Sequential edits to a 63-residue minibinder against a receiver domain

The target was a putative response regulator receiver domain protein from Actinomycetes. Every structure and every verdict on binding below was computed by prediction; none was measured in the laboratory.

Target sequence: MVEEVAVVTSTRALDVLIVDDDDADALMIEEALETAAVPPHVHRVADGAQALEYLRREGVYAGVQRPDLILLDLNMPRMGGREVLAEIREDAELTAIPVVVLTTSNAVPDIVGSYSGHASAYITKPMELDAFEAVVQQINRFYGSVASLPSTA

Starting binder sequence: PSEEERRAEKLRQLKRYYYRLMFAIVYYEIYKDRGELSEEEDEAHKEEIRRKYEELRDFLKSL

Computed backbone of the complex, before any changes:
């Protein structure tokens, strides 16, 4: 009776799928992700059809890892982000993957919502400096919850 | 550079600081929900979020 199992349950890096047809946006998102304490493994697809092939492990994506997080742009011109989100929610194998929706909408998203089965949060893309007050309010809501944590020295 | 060009550059910088902070929060919440953080790792994530918030705050004050 010898059991030498080293069970590694902690993933040091997340697998992140970016679904965004804008190369400039995708690059900026990738650069931001690289600043994380544990930088993720990032994969990008440029449209909804490719996103679904990736998530279903079809074709060239047959060997990919399922993402831990999907960053989904709603403003894609072909198969839109809403269609991708609906397909994810209808698939029992995919519906548990957290989805953060990127949107130009002025609606203030709840970024601290559940990541376990739905569009877990919305991140508003700042489109003008005039959106400055909304950005500050979103930050104050998020930082307020973090700022109540013990101080570090 | 024109005024319009200066505003566009400031918007790009705003997006960079904003995304750095927002994704740090999203990552922390994912790891935390999975129970994957030691106390030391939890504190490191919180410190990273605090630093990125301060960077965004300082940028916003400079506008």
């Amino acid at each position: 009776m010898v059991e030498e199992v080293a069970v590694v349950t902690s993933t040091r890096a997340l697998d992140v799928l970016i679904v965004d047809d804008d190369d400039a946006d995708a690059l900026m998102i990738e650069e931001a992700l690289e600043t994380a304490a544990v930088p993720p493994h990032v994969h990008r697809v440029a449209d909804g059809a490719q996103a679904l092939e990736y998530l279903r492990r079809e074709g060239v994506y047959a060997g990919v890892q399922r993402p831990d997080l999907i960053l989904l742009d709603l403003n894609m011109p072909r198969m839109g982000g809403r269609e991708v989100l609906a397909e994810i929610r209808e698939d029992a194998e995919l519906t548990a993957i957290p989805v953060v929706v990127l949107t130009t909408s002025n609606a203030v998203p709840d970024i601290v919502g559940s990541y376990s089965g739905h569009a877990s949060a919305y991140i508003t893309k700042p489109m003008e400096l005039d959106a400055f007050e909304a950005v500050v309010q979103q930050i104050n809501r998020f930082y307020g919850s973090v700022a109540s944590l013990p101080s570090t020295a | 550079p024109s005024e319009e060009e200066r505003r566009a550059e400031k918007l790009r910088q705003l997006k960079r600081y904003y995304y750095r902070l927002m994704f740090a929060i999203v990552y922390y919440e994912i790891y935390k929900d999975r129970g994957e953080l030691s106390e030391e790792e939890d504190e490191a994530h919180k410190e990273e979020i605090r630093r990125k918030y301060e960077e965004l705050r300082d940028f916003l004050k400079s506008l």

1. The first variant combined Arg57Met + Leu60Ile, both on the binder's second helix. In the starting design, Arg57 had no steady contact with the target, while Leu60 lay against the target's Phe132. The variant ranked better than the start, and both edits were carried forward as the new baseline. Met57 now rested on the target's Val136, and Ile60 kept the contact with Phe132. A nonpolar side chain probably suited Val136 better than a charged one, although the two edits were not separated.

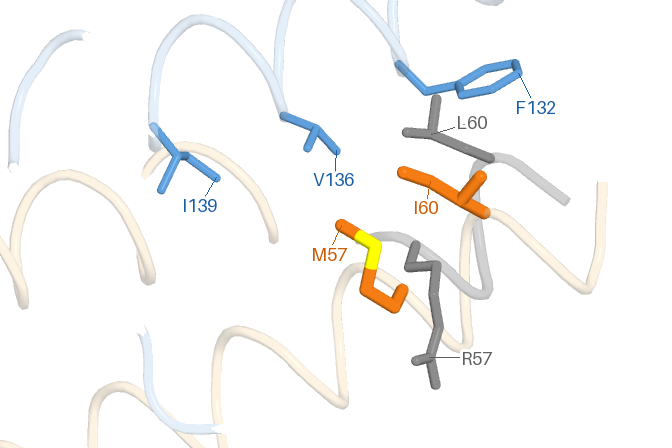
Close-up of Arg57Met and Leu60Ile, with the old side chains in gray, the new ones in orange and the target's Phe132, Val136 and Ile139 in blue. In every panel, a dashed line is a polar contact in that particular model; the description keeps to bonds found in a majority of the models.

2. Tyr31Arg changed a residue towards the end of the binder's first helix. Tyr31 touched the target's Thr11 and Leu14, and its side chain hydrogen-bonded to the backbone of the target's Arg12. The variant was predicted to impair binding, so the baseline stood. Arg31 only grazed the target's Thr11 and Val38, and the hydrogen bond was gone. The likely cause was the loss of the aromatic contact and the hydrogen bond together.

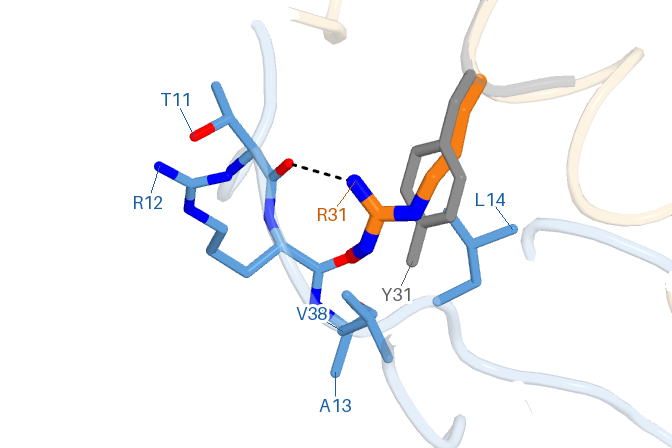
Close-up of Tyr31Arg, with the target's Thr11, Arg12, Ala13, Leu14 and Val38.

3. The next variant paired Ile30Lys on the first helix with Arg50Val on the second. In the baseline, Ile30 sat against the target's Leu14 and Leu69, and Arg50 touched the target's Thr152. The pair was predicted to be severely damaging, and the baseline was kept. The prediction gave no reliable placement of the variant on the target, so its contacts could not be read. A charged lysine facing two nonpolar residues is a plausible cause, but the share owed to Arg50Val remained unknown.

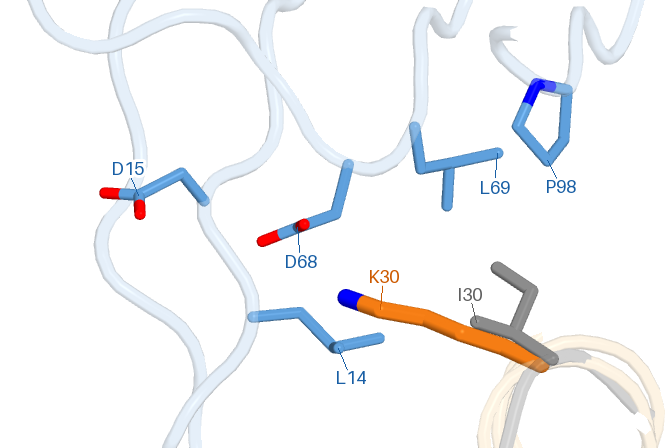
Close-up of Ile30Lys, with the variant laid onto the earlier design's pose, near the target's Leu14, Asp15, Asp68, Leu69 and Pro98.

4. Glu39Pro fell near the start of the binder's second helix, where Glu39 had no steady contact with the target. The variant was predicted to be tolerated, ranking level with the baseline, which was retained. Pro39 made no steady contact either. Elsewhere, the binder's Leu63 gained a contact with the target's Phe132 while Met57 lost the one with Val136. The neutral result was probably a matter of position, since neither side chain engaged the target.

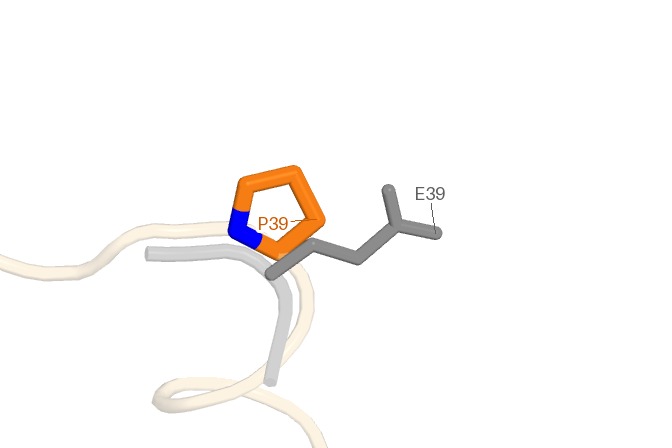
Close-up of Glu39Pro, where no target residue is close enough to be drawn.

5. Tyr18Lys + Ile30Val altered two first-helix residues. Tyr18 nestled among the target's Ile123, Thr124, Pro126 and Val135 and hydrogen-bonded to the backbone of Thr124; Ile30 touched Leu14 and Leu69. The variant ranked far lower, and the baseline was unchanged. The predicted pose shifted, Lys18 merely brushed the target's Ile139, and Val30 kept Leu14 but not Leu69. Replacing an aromatic ring with a charged chain in a largely nonpolar site may explain much of the loss, though the pair was not tested apart.

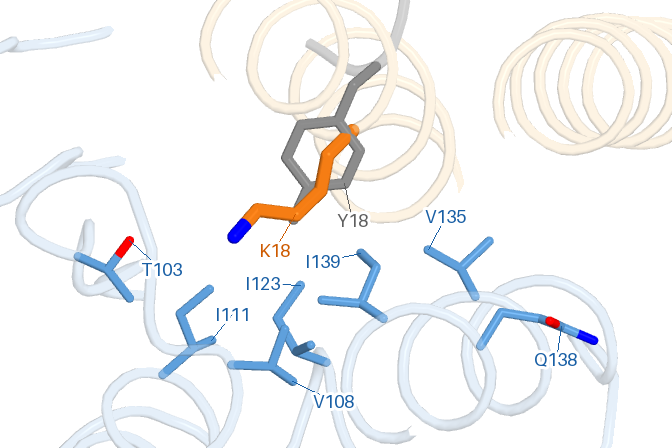
Close-up of Tyr18Lys, with the target's Thr103, Val108, Ile111, Ile123, Val135, Gln138 and Ile139.

6. Ile25Gln on the first helix was joined by Glu54Arg on the second. Ile25 had only a marginal contact with the target's Tyr143, and Glu54 had no steady one. The two edits were predicted to be harmless together, leaving the variant on a par with the baseline, which stayed in place. Gln25 touched the target's Val112 and Tyr143 and hydrogen-bonded to Tyr143, whereas Arg54 remained without a steady contact. The polar glutamine was probably acceptable because it could pair with the tyrosine's polar group.

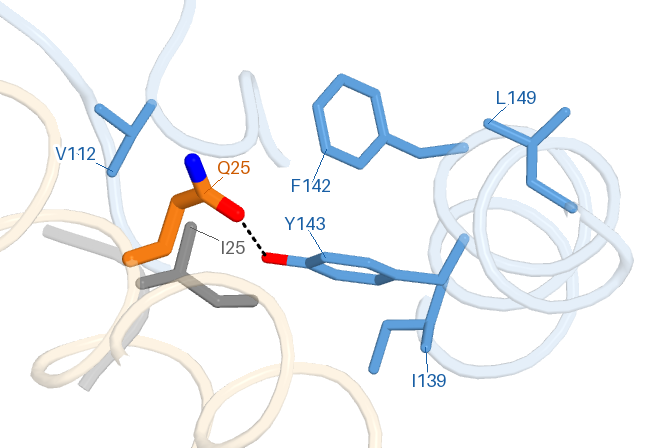
Close-up of Ile25Gln, with the target's Val112, Ile139, Phe142, Tyr143 and Leu149.

7. Arg34Gln + Glu54Gln removed a charge from each helix. Arg34, near the end of the first, formed a salt bridge with the target's Asp68, though it also lay close to the like-charged Arg12 of the target; Glu54 had no steady contact. The variant ranked worse, and the baseline was not replaced. Gln34 hydrogen-bonded to the target's Arg12 but no longer engaged Asp68, and Gln54 again found no steady partner. Loss of the opposite charge facing Asp68 was the likeliest reason.

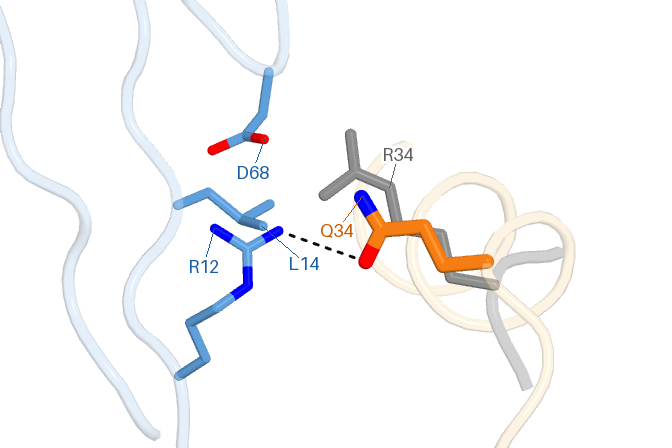
Close-up of Arg34Gln, with the target's Arg12, Leu14 and Asp68.

8. Val26Ile + Leu37Phe changed a first-helix residue and one in the loop between the helices. Val26 rested on the target's Leu69 and Val100, while Leu37 had a marginal contact with Thr11. Together the edits were predicted to be harmful, and neither was carried forward. Ile26 kept both of its contacts and added the target's Ile123, but Phe37 had no steady contact. These contacts did not clearly explain the decline, nor did they show which edit caused it.

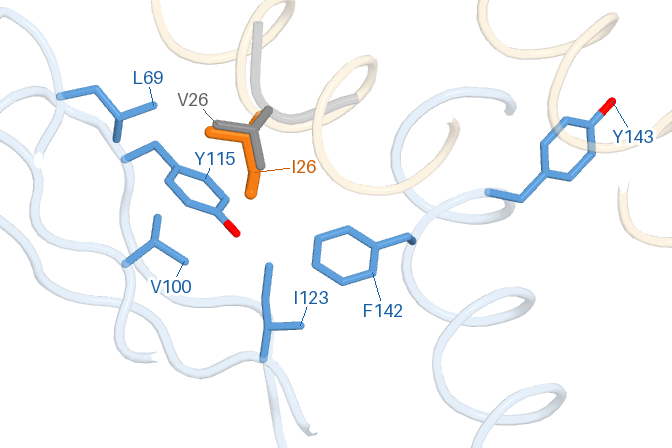
Close-up of Val26Ile, with the target's Leu69, Val100, Tyr115, Ile123, Phe142 and Tyr143.

9. Tyr27Leu was made midway along the first helix, where Tyr27 touched the target's Leu14, Leu33, Ala36, Pro40 and Leu69. The variant was predicted to be strongly advantageous, and Leu27 joined Met57 and Ile60 in the new baseline. Leu27 itself touched only Pro40. Elsewhere, the binder's Arg7 gained a salt bridge with the target's Asp130, Leu11 gained Pro126, and Phe23 exchanged Ala32 for Leu102. With fewer contacts at the edited position, the size of the gain was not explained by the contacts there.

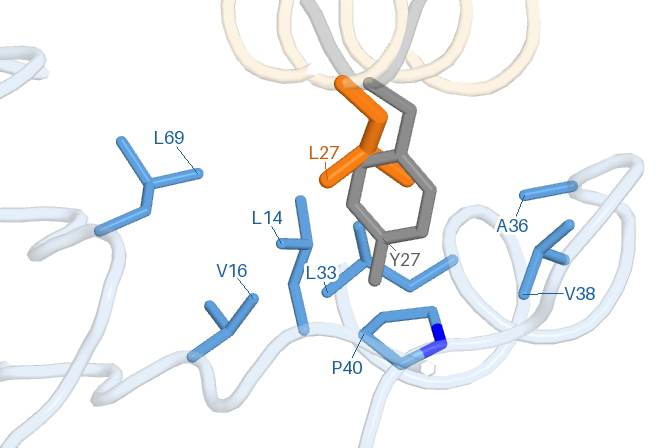
Close-up of Tyr27Leu, with the target's Leu14, Val16, Leu33, Ala36, Val38, Pro40 and Leu69.

10. Lys15Met followed on the same helix, at a residue lying against the target's Met28 and Pro126. The variant ranked about the same as the new baseline, which was retained. Met15 held both contacts and added the target's Lys125. Both side chains are long and flexible, and the contacts at this site apparently did not depend on lysine's charge.

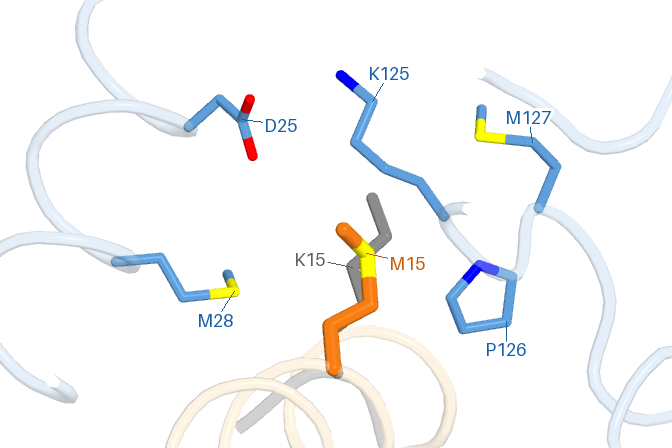
Close-up of Lys15Met, with the target's Asp25, Met28, Lys125, Pro126 and Met127.

11. Tyr31Arg was tried again, now alongside Leu27. Tyr31 still touched the target's Thr11 and Leu14 and hydrogen-bonded to the backbone of Arg12. This time the edit was predicted to be tolerated, with no real change in rank, and the baseline stood. Arg31 kept the contact with Leu14 and the hydrogen bond to the backbone of Arg12. Retaining that bond, which had been lost in the earlier background, may be why the arginine was now accepted.

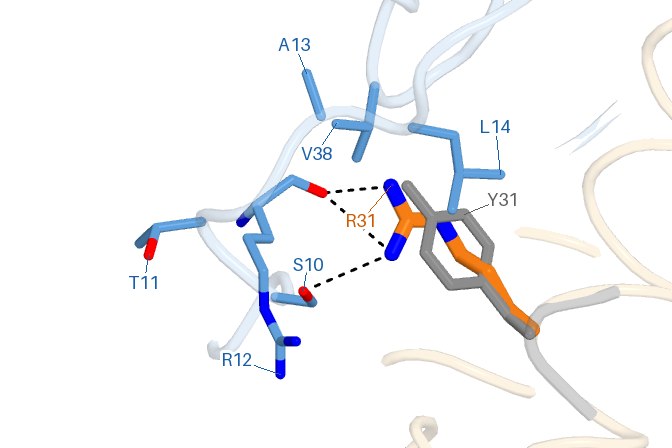
Close-up of Tyr31Arg in the later baseline, with the target's Ser10, Thr11, Arg12, Ala13, Leu14 and Val38.

12. Tyr18Phe + Glu39Pro returned to two positions already examined. Tyr18 touched the target's Ile123, Thr124, Pro126 and Val135 and hydrogen-bonded to the backbone of Thr124, while Glu39 remained without a steady contact. The variant was predicted to be harmless, ranking alongside the baseline, which was kept. Phe18 stayed against Ile123, Pro126 and Val135 and also touched the target's Gln138; Pro39 still engaged nothing steadily. Keeping the aromatic ring probably compensated for the missing hydrogen bond.

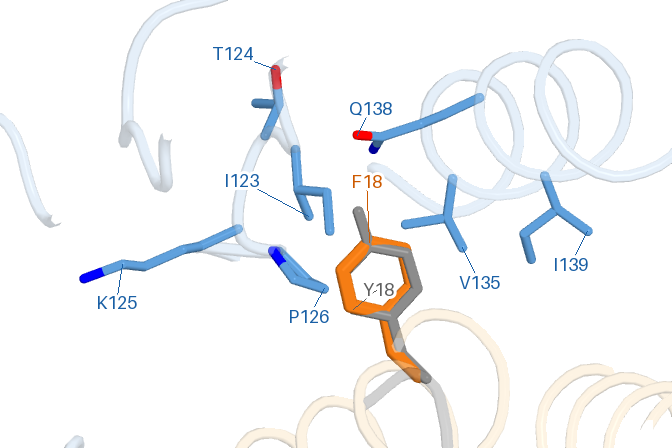
Close-up of Tyr18Phe, with the target's Ile123, Thr124, Lys125, Pro126, Val135, Gln138 and Ile139.

13. Arg16Glu + Lys52Leu placed one edit on each helix. Arg16 made marginal contact with the target's Met28 and Glu31, whereas Lys52 touched Thr35 and hydrogen-bonded to both its side chain and its backbone. The variant ranked lower, and the baseline was left as it was. Glu16 just reached Met28, and Leu52 had no steady contact. Leucine cannot form the side-chain hydrogen bonds that lysine made, a likely source of the loss, although reversing the charge at position 16 may have contributed.

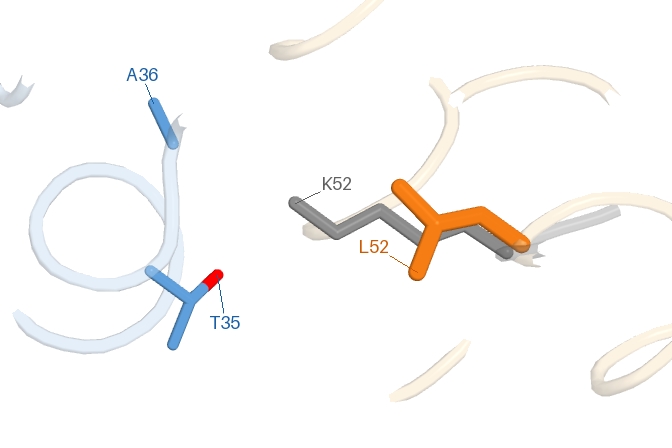
Close-up of Lys52Leu, with the target's Thr35 and Ala36.

14. Val26Ile was next tested alone in the current baseline, where Val26 touched the target's Leu69, Val100 and Tyr115. It was predicted to make no appreciable difference, and the baseline was unchanged. Ile26 kept Leu69 and Val100, exchanging Tyr115 for Ile123 and Phe142. The two side chains are similar in size and both nonpolar, which probably made them interchangeable here. The earlier decline with Leu37Phe could not be assigned to either edit, because the background had also changed.

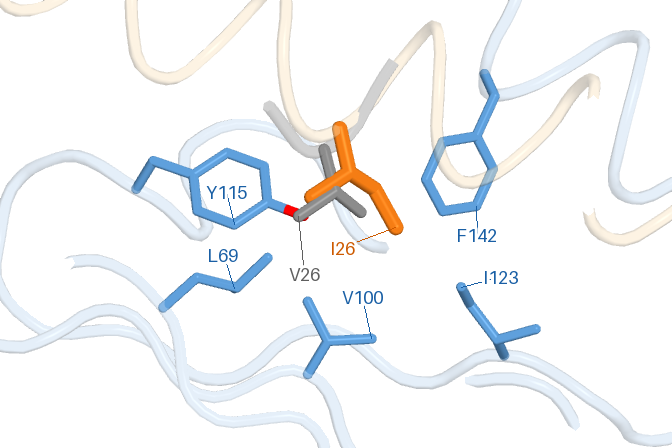
Close-up of Val26Ile in the later baseline, with the target's Leu69, Val100, Tyr115, Ile123 and Phe142.

15. Lys15Met + Lys46Arg combined a repeated first-helix edit with a new one on the second helix. Lys15 touched the target's Met28 and Pro126, and Lys46 touched Leu149. The pair was predicted to be tolerated, holding level with the baseline, which remained in use. Met15 again touched Met28, Lys125 and Pro126, while Arg46 had no steady contact. The preserved nonpolar contacts at position 15 may have helped, and the contact with Leu149 was evidently not essential to the predicted rank.

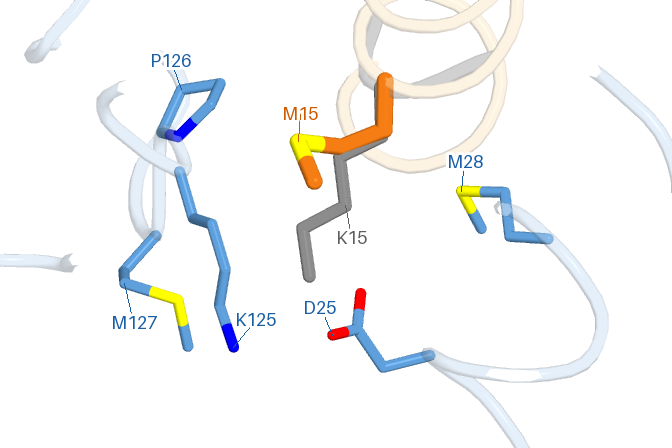
Close-up of Lys15Met in the pair with Lys46Arg, with the target's Asp25, Met28, Lys125, Pro126 and Met127.

16. Glu29Met + Tyr31Arg changed two nearby first-helix residues. Glu29 lay against the target's Tyr115, and Tyr31 made its usual contacts with Thr11, Leu14 and the backbone of Arg12. The variant ranked neither clearly higher nor lower, so the baseline was kept. Met29 turned to the target's Leu149, while Arg31 preserved both of tyrosine's contacts and the hydrogen bond to the backbone of Arg12. That continuity at position 31 probably accounted for part of the neutral result.

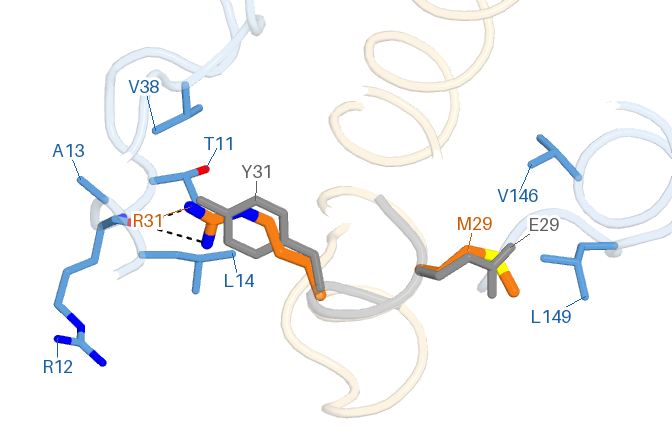
Close-up of Glu29Met and Tyr31Arg, with the target's Thr11, Arg12, Ala13, Leu14, Val38, Val146 and Leu149.

17. Glu41Asn was located on the second helix, where Glu41 hydrogen-bonded to the target's Ser10 and Thr11. The edit was predicted to be harmless, with a rank close to that of the baseline, which was not replaced. Asn41 made only slight contact with the target's Val7 and Thr11, and the binder's Arg7 lost its salt bridge with Asp130. Asparagine is shorter than glutamate, which may explain the lost hydrogen bonds; their absence did not noticeably lower the predicted rank.

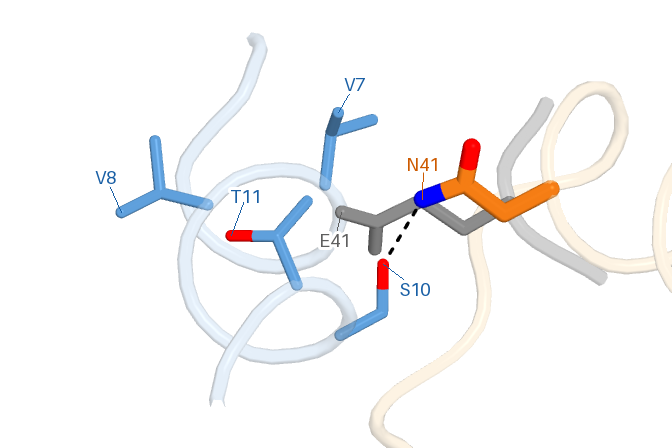
Close-up of Glu41Asn, with the target's Val7, Val8, Ser10 and Thr11.

The overall best design was the variant from the ninth trial, carrying Tyr27Leu, Arg57Met and Leu60Ile. It was predicted to bind far better than the starting design.

Final binder sequence: PSEEERRAEKLRQLKRYYYRLMFAIVLYEIYKDRGELSEEEDEAHKEEIRRKYEELMDFIKSL

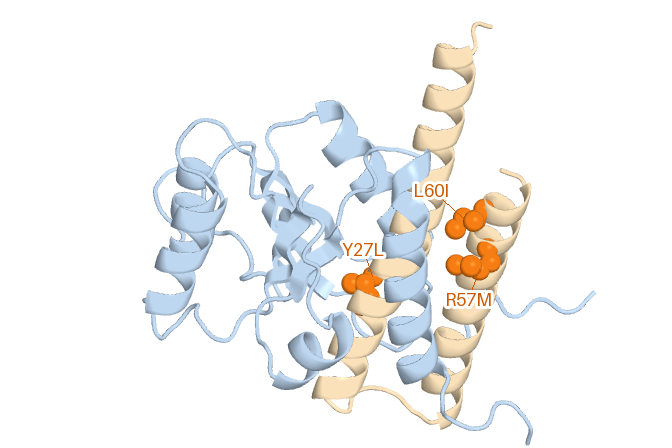
The whole final complex, with the target in pale blue, the binder in pale orange and the side chains that differ from the start as orange spheres.

Taken together, the predictions favor a binder whose first helix carries most of the interface. Position 18 calls for an aromatic side chain against the target's Ile123, Pro126 and Val135: phenylalanine was tolerated, whereas lysine appeared in a variant that fared far worse. Position 30 should probably remain nonpolar to face Leu14 and Leu69, although both of its edits were tested in pairs. Leucine is favored over tyrosine at position 27, for reasons the contacts leave open. Position 26 accepts valine or isoleucine in the final background.

Polar contacts matter at selected points. Arginine at position 34 is favored opposite the target's Asp68, and lysine at position 52 beside Thr35, though each was replaced alongside another edit. At position 31, tyrosine is the safer choice: arginine was tolerated only with Leu27 present, where it kept the hydrogen bond to the backbone of Arg12. Positions 15, 39 and 41 were more permissive. On the second helix, Met57 and Ile60 are favored as a pair against Val136 and Phe132.

The predictions therefore advise against placing lysine within the nonpolar surface around positions 18 and 30, and against giving up the charged or hydrogen-bonding partners of Asp68 and Thr35. They also caution against judging an edit by its number of contacts alone, since the largest predicted gain came with fewer contacts at the position changed.